# Interface mutations in a nanobody against a molybdopterin synthase sulfur carrier subunit

The nanobody covers a surface of exposed strands, adjoining loops and the C-terminal tail on the molybdopterin synthase sulfur carrier subunit from Chloroflexota. Aromatic and aliphatic side chains lie here alongside several glutamates. All structures and binding effects described below are computed, not measured.

Target sequence: MSGYSVNHIKLLFFATIRDRIGMKSLELDVPSDMTVKKLKEKLAEEYPGLKDSMKSVLIAVNHEYAFDEAILPGDAEIALFPPVSGG

Starting nanobody: EVQLVESGGGLVQPGGSLTLSCAASGFTSSNSLDAWYRQAPGKKRELVAYISSSGSTNYMDSVKGRFTISRDNAKNSVYLQMNSLRAEDTAVYYCAKSVVERYGDTYRRKEYWGQGTLVTVSS

Here is the predicted structure of the unmutated complex.
Amino acid sequence: MSGYSVNHIKLLFFATIRDRIGMKSLELDVPSDMTVKKLKEKLAEEYPGLKDSMKSVLIAVNHEYAFDEAILPGDAEIALFPPVSGG
Amino acid sequence: EVQLVESGGGLVQPGGSLTLSCAASGFTSSNSLDAWYRQAPGKKRELVAYISSSGSTNYMDSVKGRFTISRDNAKNSVYLQMNSLRAEDTAVYYCAKSVVERYGDTYRRKEYWGQGTLVTVSS
């Protein structure tokens, strides 16, 4: 097994996302090249109740909006918001 | 005070085109997500498209290839070009701006909304 670096990140869940997953936050280790897109895919797979939510979720990384192509920095604090009023 | 004013809505035949505009005033943040939402009668408001401060765009599946979101930062305006319109595109369209910020040890999202502009697609 080859070595690779991992990043420790903290997810914060808001509003209906929080309600559907049943927790306010989650800490996990991810590969250092994890993107916002892959994070959404991972959450949809591991938490099937979030699958539909991940199609419209808005992601902020370290207090700025981030989009699918963004690579998650180490020690990232990541917020997951539902779309505004449209959910 | 922050104001968002939509314009460009109206009645159009299927297959037609409309350009929606959203003019912002009183807004000072440069790191916002700009978006168009729509709400059809009896349905929940849904996100149609957004554009990031860096110009990255996203579209709901049913409008991809037909709608284009764009922004003119000099005019503080966001646009939605709607082509190949269909009856199911009938809705009130809202522009929105949102920012996220640090709030203690967590996040706060601030959201600003226009009053909406009606698009009716009917023959």
């Amino acid at each position: 097994m080859s070595g690779y670096s991992v990043n420790h990140i903290k997810l914060l869940f808001f509003a209906t996302i929080r309600d559907r997953i049943g927790m306010k936050s989650l800490e996990l280790d991810v590969p250092s090249d994890m993107t916002v897109k892959k994070l959404k895919e991972k959450l949809a797979e591991e938490y099937p109740g979030l699958k539909d939510s991940m199609k419209s979720v808005l992601i902020a990384v370290n207090h700025e909006y981030a989009f699918d192509e963004a690579i998650l920095p180490g020690d990232a604090e990541i917020a997951l918001f539902p779309p505004v009023s449209g959910g | 005070e922050v104001q968002l004013v939509e314009s460009g809505g109206g009645l159009v035949q299927p297959g037609g085109s409309l350009t929606l505009s959203c003019a912002a005033s009183g807004f000072t943040s440069s790191n916002s997500l700009d978006a168009w939402y729509r709400q059809a009668p009896g349905k929940k408001r849904e996100l149609v498209a957004y554009i990031s401060s860096s110009g990255s765009t996203n579209y709901m599946d049913s409008v991809k290839g037909r709608f284009t979101i764009s922004r003119d930062n000099a005019k503080n305006s966001v646009y939605l070009q709607m082509n190949s319109l269909r009856a199911e595109d009938t809705a009130v369209y809202y522009c929105a701006k949102s920012v996220v910020e640090r709030y203690g040890d967590t996040y706060r999202r601030k959201e600003y909304w226009g009053q909406g502009t009606l698009v009716t697609v009917s023959s």

Numbering is sequential along each chain and follows no antibody scheme. Each step mutates the incumbent, the best design so far, and is compared with it. Residues belong to the binder unless assigned to the target.

## Step 1: Ser98Ile + Thr106Leu

This pair is predicted to impair binding severely, and the starting design stays. In CDR3, Ser98 hydrogen-bonds to target Tyr65, and the Thr106 backbone to target His63. Isoleucine lacks serine's hydroxyl, but the mutant cannot be placed reliably, leaving the cause open.

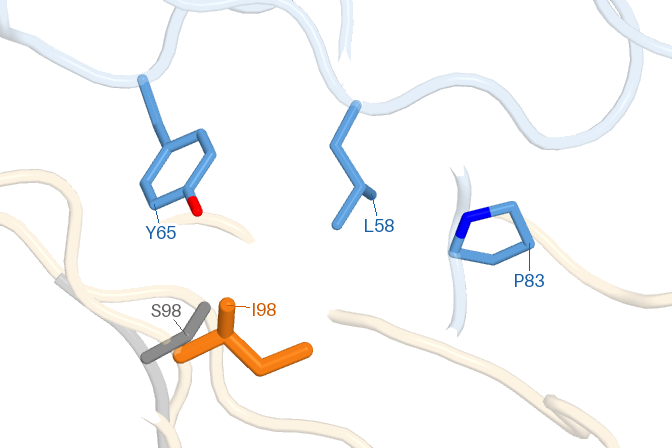
Ser98Ile is shown near target Leu58, Tyr65 and Pro83, with the old side chain gray, the new one orange and target residues blue. The close-ups each come from a single predicted structure, whose polar contacts are dashed; the text counts only contacts that most of the models share.

## Step 2: Ser54Val + Arg109Glu + Glu111Arg

Predicted affinity decreases, and the mutations are dropped. Ser54 in CDR2 has no steady contact. In CDR3, Arg109 lies against target Phe81 and hydrogen-bonds to the target Pro82 backbone, while Glu111 touches target Val84. Glutamate cannot donate that bond, a possible cost, although the mutant's binding mode is uncertain.

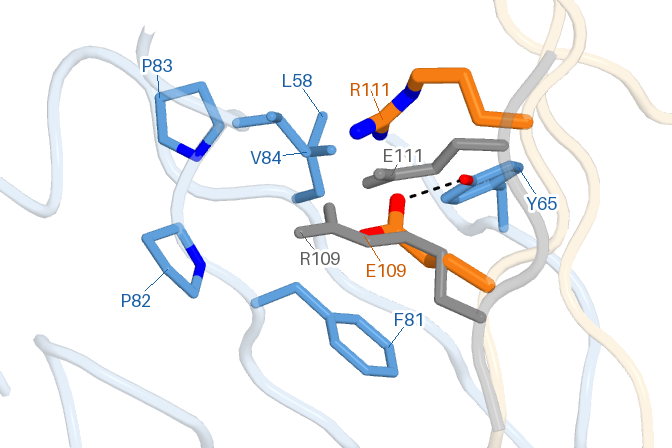
Arg109Glu + Glu111Arg beside target Phe81, Pro82 and Val84.

## Step 3: Asn31Arg + Ser56Met

Predicted affinity is essentially unchanged, so the incumbent stands. Arg31 in CDR1 turns a glancing contact with target Glu64 into a salt bridge, and Met56 in CDR2 newly reaches target Phe67. Arg102 and Tyr107 gain polar contacts with target Glu77. Losses may offset these gains: Val100, Thr106 and Tyr107 give up interactions with target Glu64, His63 and Phe14, respectively.

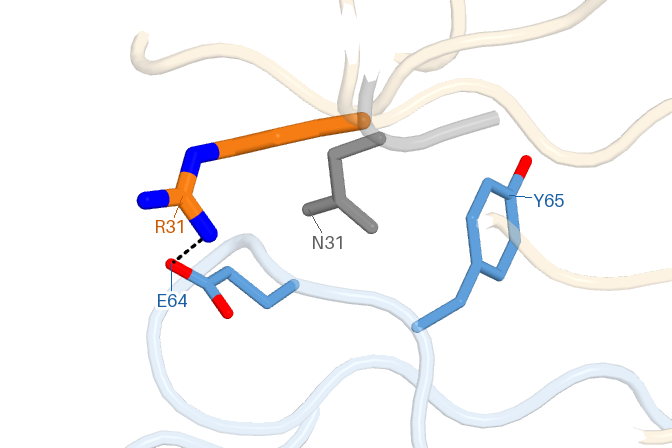
Asn31Arg beside target Glu64 and Tyr65.

## Step 4: Tyr50Arg + Asn58Val + Ser98Leu

These mutations are predicted to improve binding and are carried forward. In CDR2, Arg50 keeps tyrosine's contact with target Phe67, loses target Leu58 and hydrogen-bonds to the backbone of the target's terminal Gly87. Val58 adds nonpolar contact with target Phe67. Leu98 trades the hydrogen bond to target Tyr65 for packing against both that ring and target Val84.

Framework Tyr37 and Arg45 gain hydrogen bonds to the target backbone at Gly87 and Ser85, while Val100 and Thr106 lose some contacts. A better-held tail and added nonpolar burial plausibly explain the gain, which cannot be assigned to one mutation.

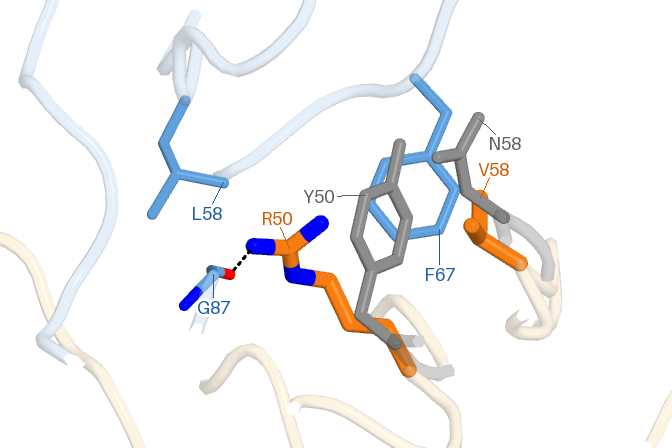
Tyr50Arg + Asn58Val with target Leu58, Phe67 and Gly87.

## Step 5: Val58Leu + Leu98Ile + Arg109Trp

The combination is computed to be highly unfavorable and is discarded. No dependable complex emerges. The aliphatic swaps reshape side chains that meet target Phe67, Tyr65 and Val84. Rigid tryptophan may also fit poorly where Arg109 runs along target Tyr65 and Phe81 to the Pro82 backbone.

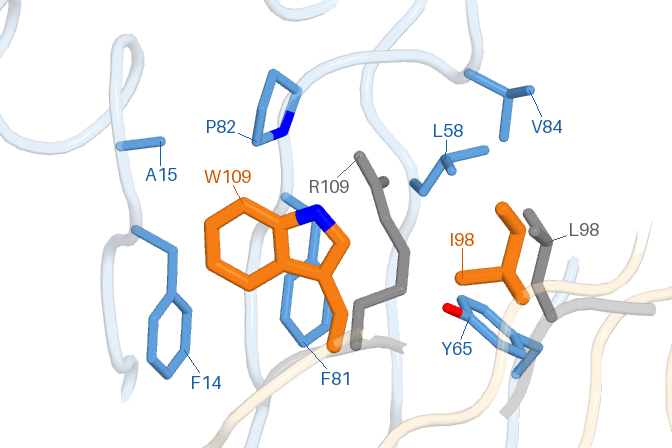
Arg109Trp + Leu98Ile near target Tyr65, Phe81, Pro82 and Val84.

## Step 6: Ser56Asn + Thr57Met + Thr106Trp

Predicted affinity decreases sharply, and the incumbent is retained. Ser56 touches target Phe67 and hydrogen-bonds to target Glu69, whereas Thr57 and Thr106 only graze target Phe67 and Phe14. All three replacements add bulk, but with the mutant's position unresolved, contacts do not explain the loss.

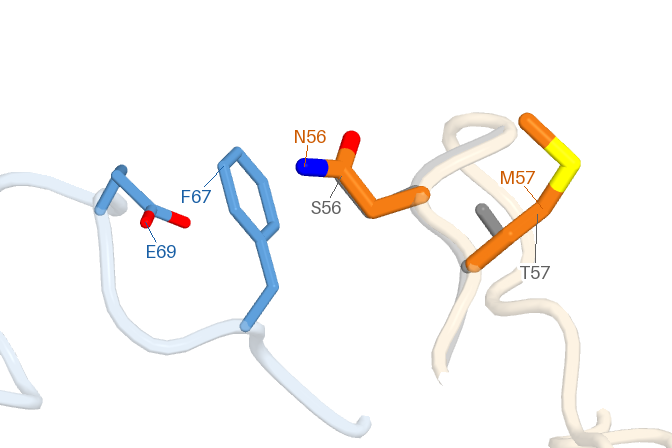
Ser56Asn + Thr57Met beside target Phe67 and Glu69.

## Step 7: Asn31Tyr + Val100Tyr + Tyr107Ala

This set is predicted to destabilize the complex greatly and is not kept. Tyr31 preserves contact with target Glu64. In CDR3, Tyr107 had covered target Leu12 and Phe14 and hydrogen-bonded to target His63 and Glu77; alanine merely brushes Phe14. Tyr100 takes over the bond to target Glu77 and reaches target Ala60 and Ala79, but leaves target Tyr65.

The bonds from Tyr37 and Arg45 to target Gly87 and Ser85 also disappear, suggesting that moving bulk within CDR3 disturbs how the framework sits.

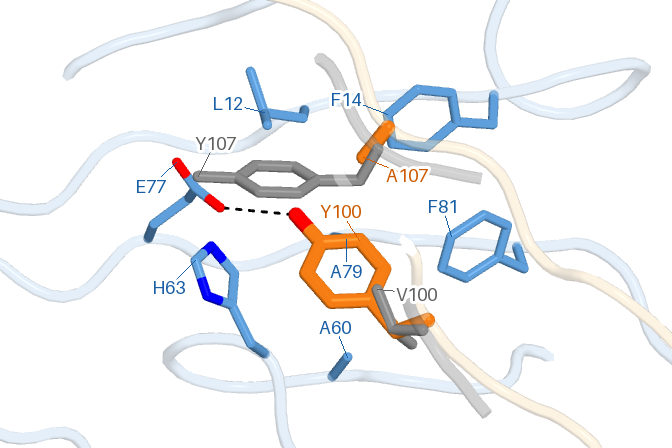
Val100Tyr + Tyr107Ala among target Leu12, Phe14, His63, Glu77 and Phe81.

## Step 8: Ser52Ile + Arg109Thr

The pair is predicted to impair binding and is set aside. Ile52 in CDR2 extends serine's contact with target Phe67 to target Tyr65 and Ala66. Thr109 still touches target Phe81 but loses target Tyr65 and the Pro82 hydrogen bond, probably for lack of reach. The framework's bonds to target Ser85 and Gly87 go too, so lost anchoring may outweigh the added packing.

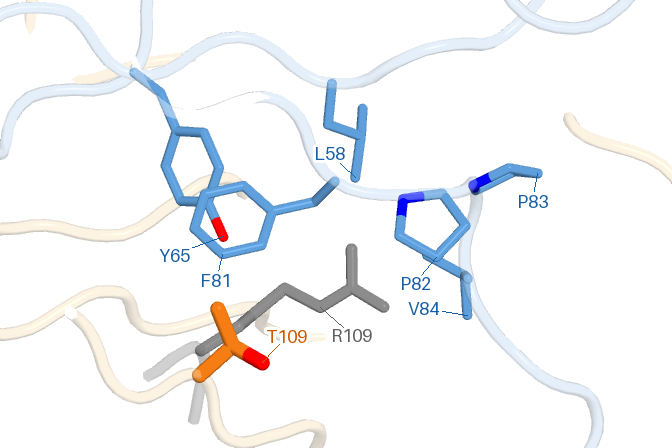
Arg109Thr near target Tyr65, Phe81 and Pro82.

## Step 9: Leu98Val + Val100Phe

A large decrease in predicted affinity leaves the incumbent in place. Leu98 and Val100 both meet target Tyr65, with Val100 also against target His63 and Phe81. Shortening the first may leave a gap, and enlarging the second may crowd those rings, though no trustworthy mutant structure confirms this.

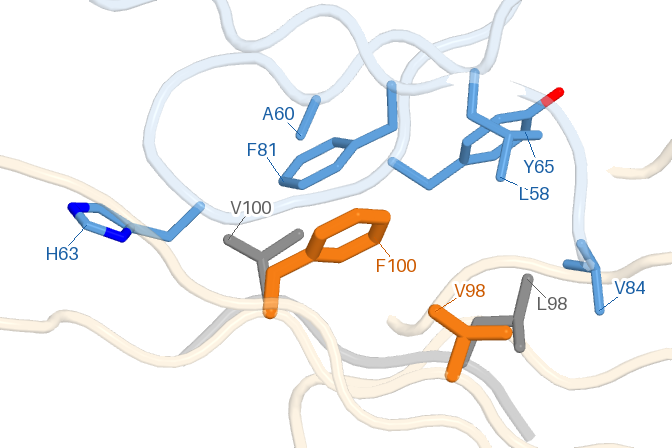
Val100Phe + Leu98Val among target His63, Tyr65, Phe81 and Val84.

## Step 10: Asn31Ile + Arg109Glu

These changes are computed to be strongly unfavorable and are dropped. The mutant has no well-defined placement. Isoleucine removes a polar group beside target Glu64, while glutamate offers neither arginine's hydrogen bond to target Pro82 nor a positive charge beside target Tyr65 and Phe81. Either could contribute.

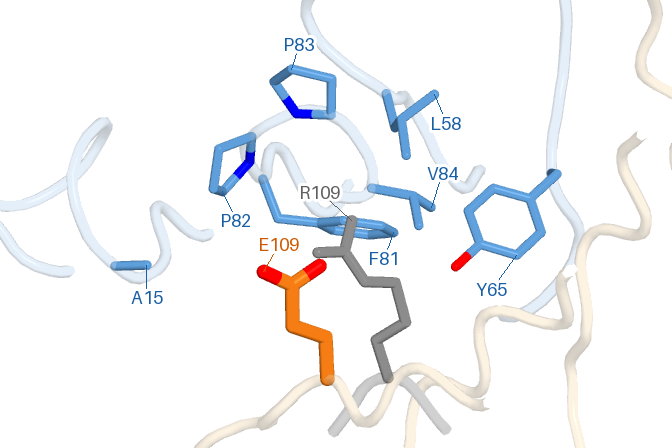
Arg109Glu near target Tyr65, Phe81 and Pro82.

## Step 11: Asn31Arg + Ser56Met + Tyr107Gln

Predicted affinity increases, and this mutant becomes the incumbent. Arg31 forms a salt bridge with target Glu64 and a hydrogen bond to the target Asn62 backbone. Met56 rests against target Phe67 and Glu69, giving up serine's bond to the latter. Gln107 retains target Leu12, His63 and the Glu77 hydrogen bond, but loses Phe14 and the bond to His63. Val100 regains target Ala60.

The first two mutations were neutral together in step 3, so the gain presumably depends on Gln107, the step 4 background, or both.

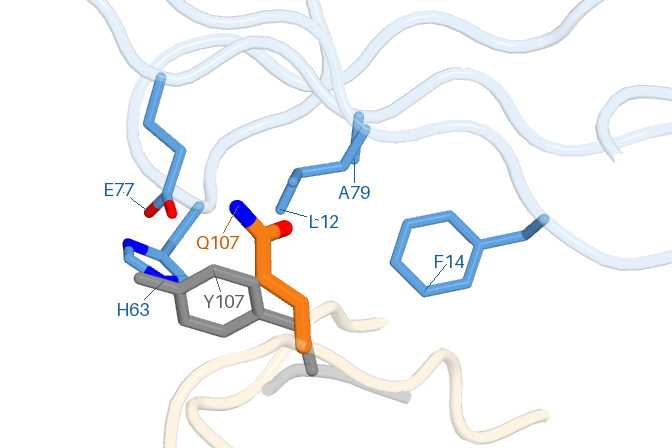
Tyr107Gln among target Leu12, Phe14, His63 and Glu77.

## Step 12: Leu33Tyr + Arg50Thr + Glu101His

This trio is predicted to destabilize the complex severely and is rejected. Leu33 in CDR1 sits against target Tyr65 and Phe67, Arg50 bonds to target Gly87, and Glu101 in CDR3 scarcely meets target His63. Crowding at 33 and lost reach at 50 are plausible causes, but the new geometry is unreliable.

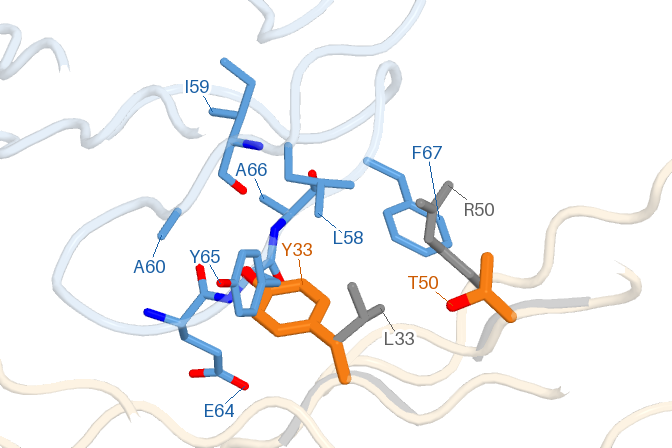
Leu33Tyr + Arg50Thr, laid onto the earlier design's pose, near target Leu58, Tyr65 and Phe67.

## Step 13: Leu33Met + Gln107Val

The pair is predicted to stabilize the complex, and both mutations are kept. Met33 retains target Tyr65 and Phe67 and adds target Leu58, consistent with its longer, flexible chain. Val107 stays on target His63 and exchanges target Leu12 and the Glu77 hydrogen bond for target Phe14. Better nonpolar fit at either site may be responsible.

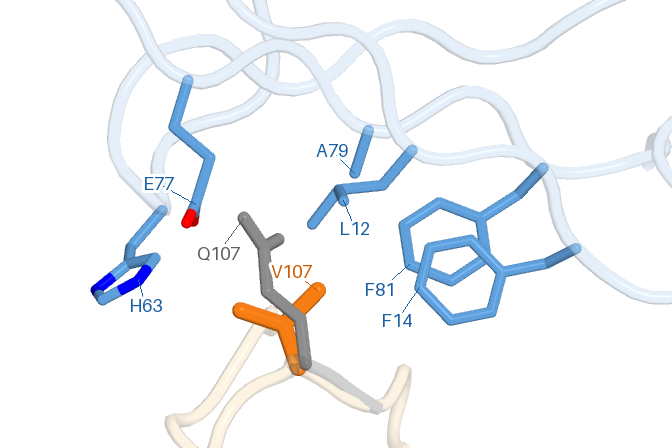
Gln107Val among target Leu12, Phe14, His63 and Glu77.

## Step 14: Met33Phe + Glu111Tyr

Predicted affinity decreases steeply, and neither mutation is adopted. Rings replace flexible side chains that meet target Leu58, Tyr65 and Phe67 (Met33) and target Val84 (Glu111). They may be too bulky, although the mutant's contacts cannot be established.

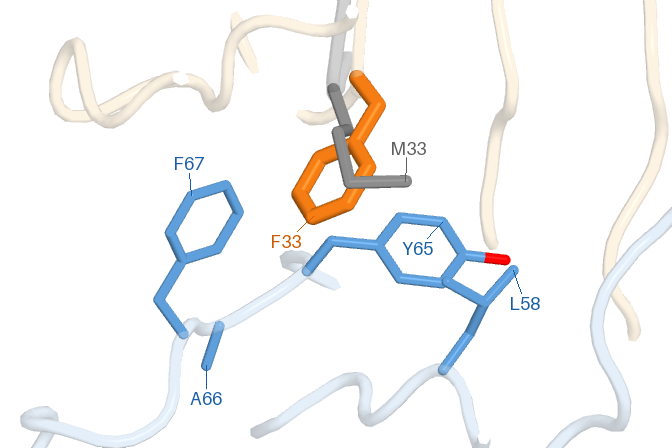
Met33Phe beside target Leu58, Tyr65 and Phe67.

## Step 15: Met33Val + Thr106Leu + Val107Tyr

Together these are predicted to impair binding greatly, so the incumbent stays. No convincing arrangement is found. Val33 may fall short of target Leu58, which methionine reaches. Thr106 only skims target Leu12 and Phe14, and Val107 lies on target Phe14 and His63. Earlier incumbents accommodated Tyr107, so its size alone is a weak explanation.

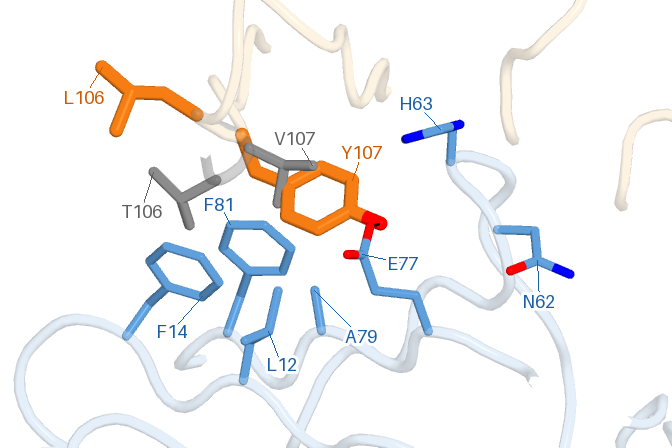
Val107Tyr + Thr106Leu near target Leu12, Phe14 and His63.

## Step 16: Leu98Phe + Arg102Ser

This CDR3 pair is computed to be unfavorable and is not retained. Phe98 still meets target Tyr65 and Val84, and Ser102 still meets target His63. Elsewhere, Tyr37, Val100 and framework Trp113 lose packing against target Gly87, Ala60 and Val84, respectively. The larger ring may prop the surfaces apart, but an effect of Ser102 cannot be excluded.

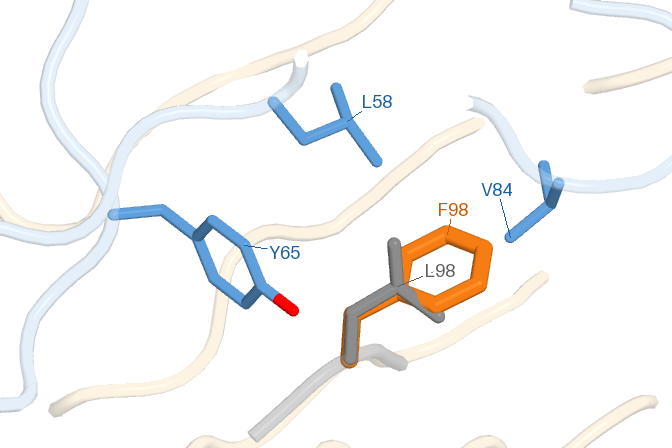
Leu98Phe beside target Leu58, Tyr65 and Val84.

## Step 17: Met33Ile + Val107Tyr + Arg108Leu

The set is predicted to destabilize the complex strongly and is discarded. The binder shifts: Ile33 keeps target Phe67 but exchanges target Leu58 and Tyr65 for Glu64. Tyr107 covers target Phe14, Ala79 and Phe81 and hydrogen-bonds to target His63. Leu108 meets target Val84, whereas arginine grazed target Phe81.

Arg50 gains a salt bridge with target Glu69, but Tyr37 loses its packing on target Val84, Gly86 and Gly87. The new contacts apparently fail to compensate for a looser tail.

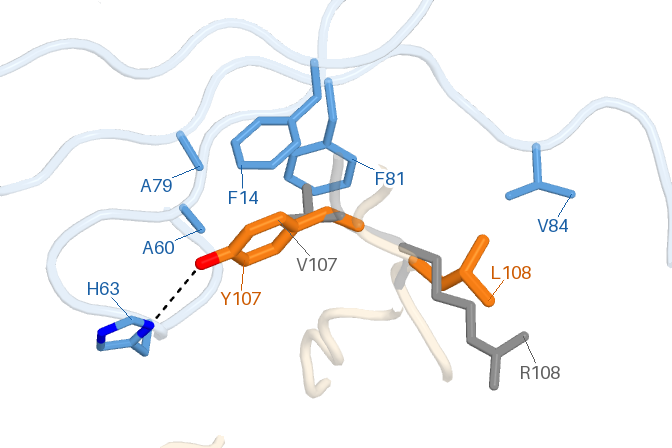
Val107Tyr + Arg108Leu near target Phe14, His63, Phe81 and Val84, with the old binder laid onto the new pose.

## Final design

The best design comes from step 13 and carries Asn31Arg + Leu33Met + Tyr50Arg + Ser56Met + Asn58Val + Ser98Leu + Tyr107Val. It is predicted to bind far better than the start, with moderate confidence in the modelled interface.

Final sequence: EVQLVESGGGLVQPGGSLTLSCAASGFTSSRSMDAWYRQAPGKKRELVARISSSGMTVYMDSVKGRFTISRDNAKNSVYLQMNSLRAEDTAVYYCAKLVVERYGDTVRRKEYWGQGTLVTVSS

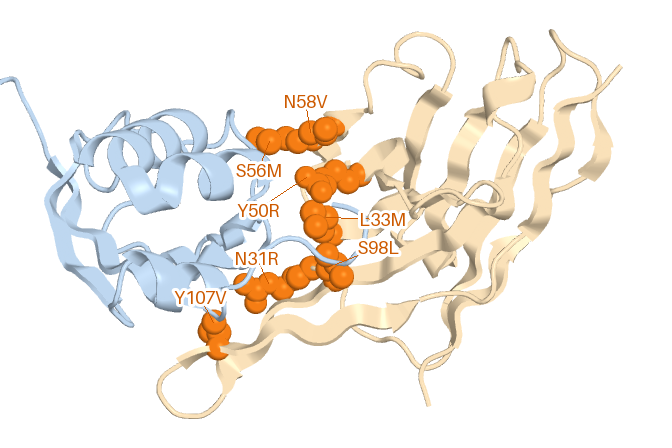
The final complex, with the target pale blue, the binder pale orange and side chains differing from the start as orange spheres.

## What the target wants from a binder

Because mutations came in groups, individual preferences are inferences. The predictions favor an aliphatic core against target Tyr65 and its neighbors: flexible Met33, Leu98 and compact Val100. Around it, Met56 and Val58 cover target Phe67, and Val107 meets target Phe14 and His63. They also favor long hydrogen-bond donors: Arg31 at target Glu64, Arg50 at target Gly87 and Arg109 at target Pro82. Framework Tyr37, Leu47 and Trp113, together with Glu111, hold the target's tail.

The predictions argue against aromatic residues at binder positions 33, 98 and 100, β-branched residues at 33 and 98, replacement of Arg109, and extra contacts gained at the expense of the target's tail.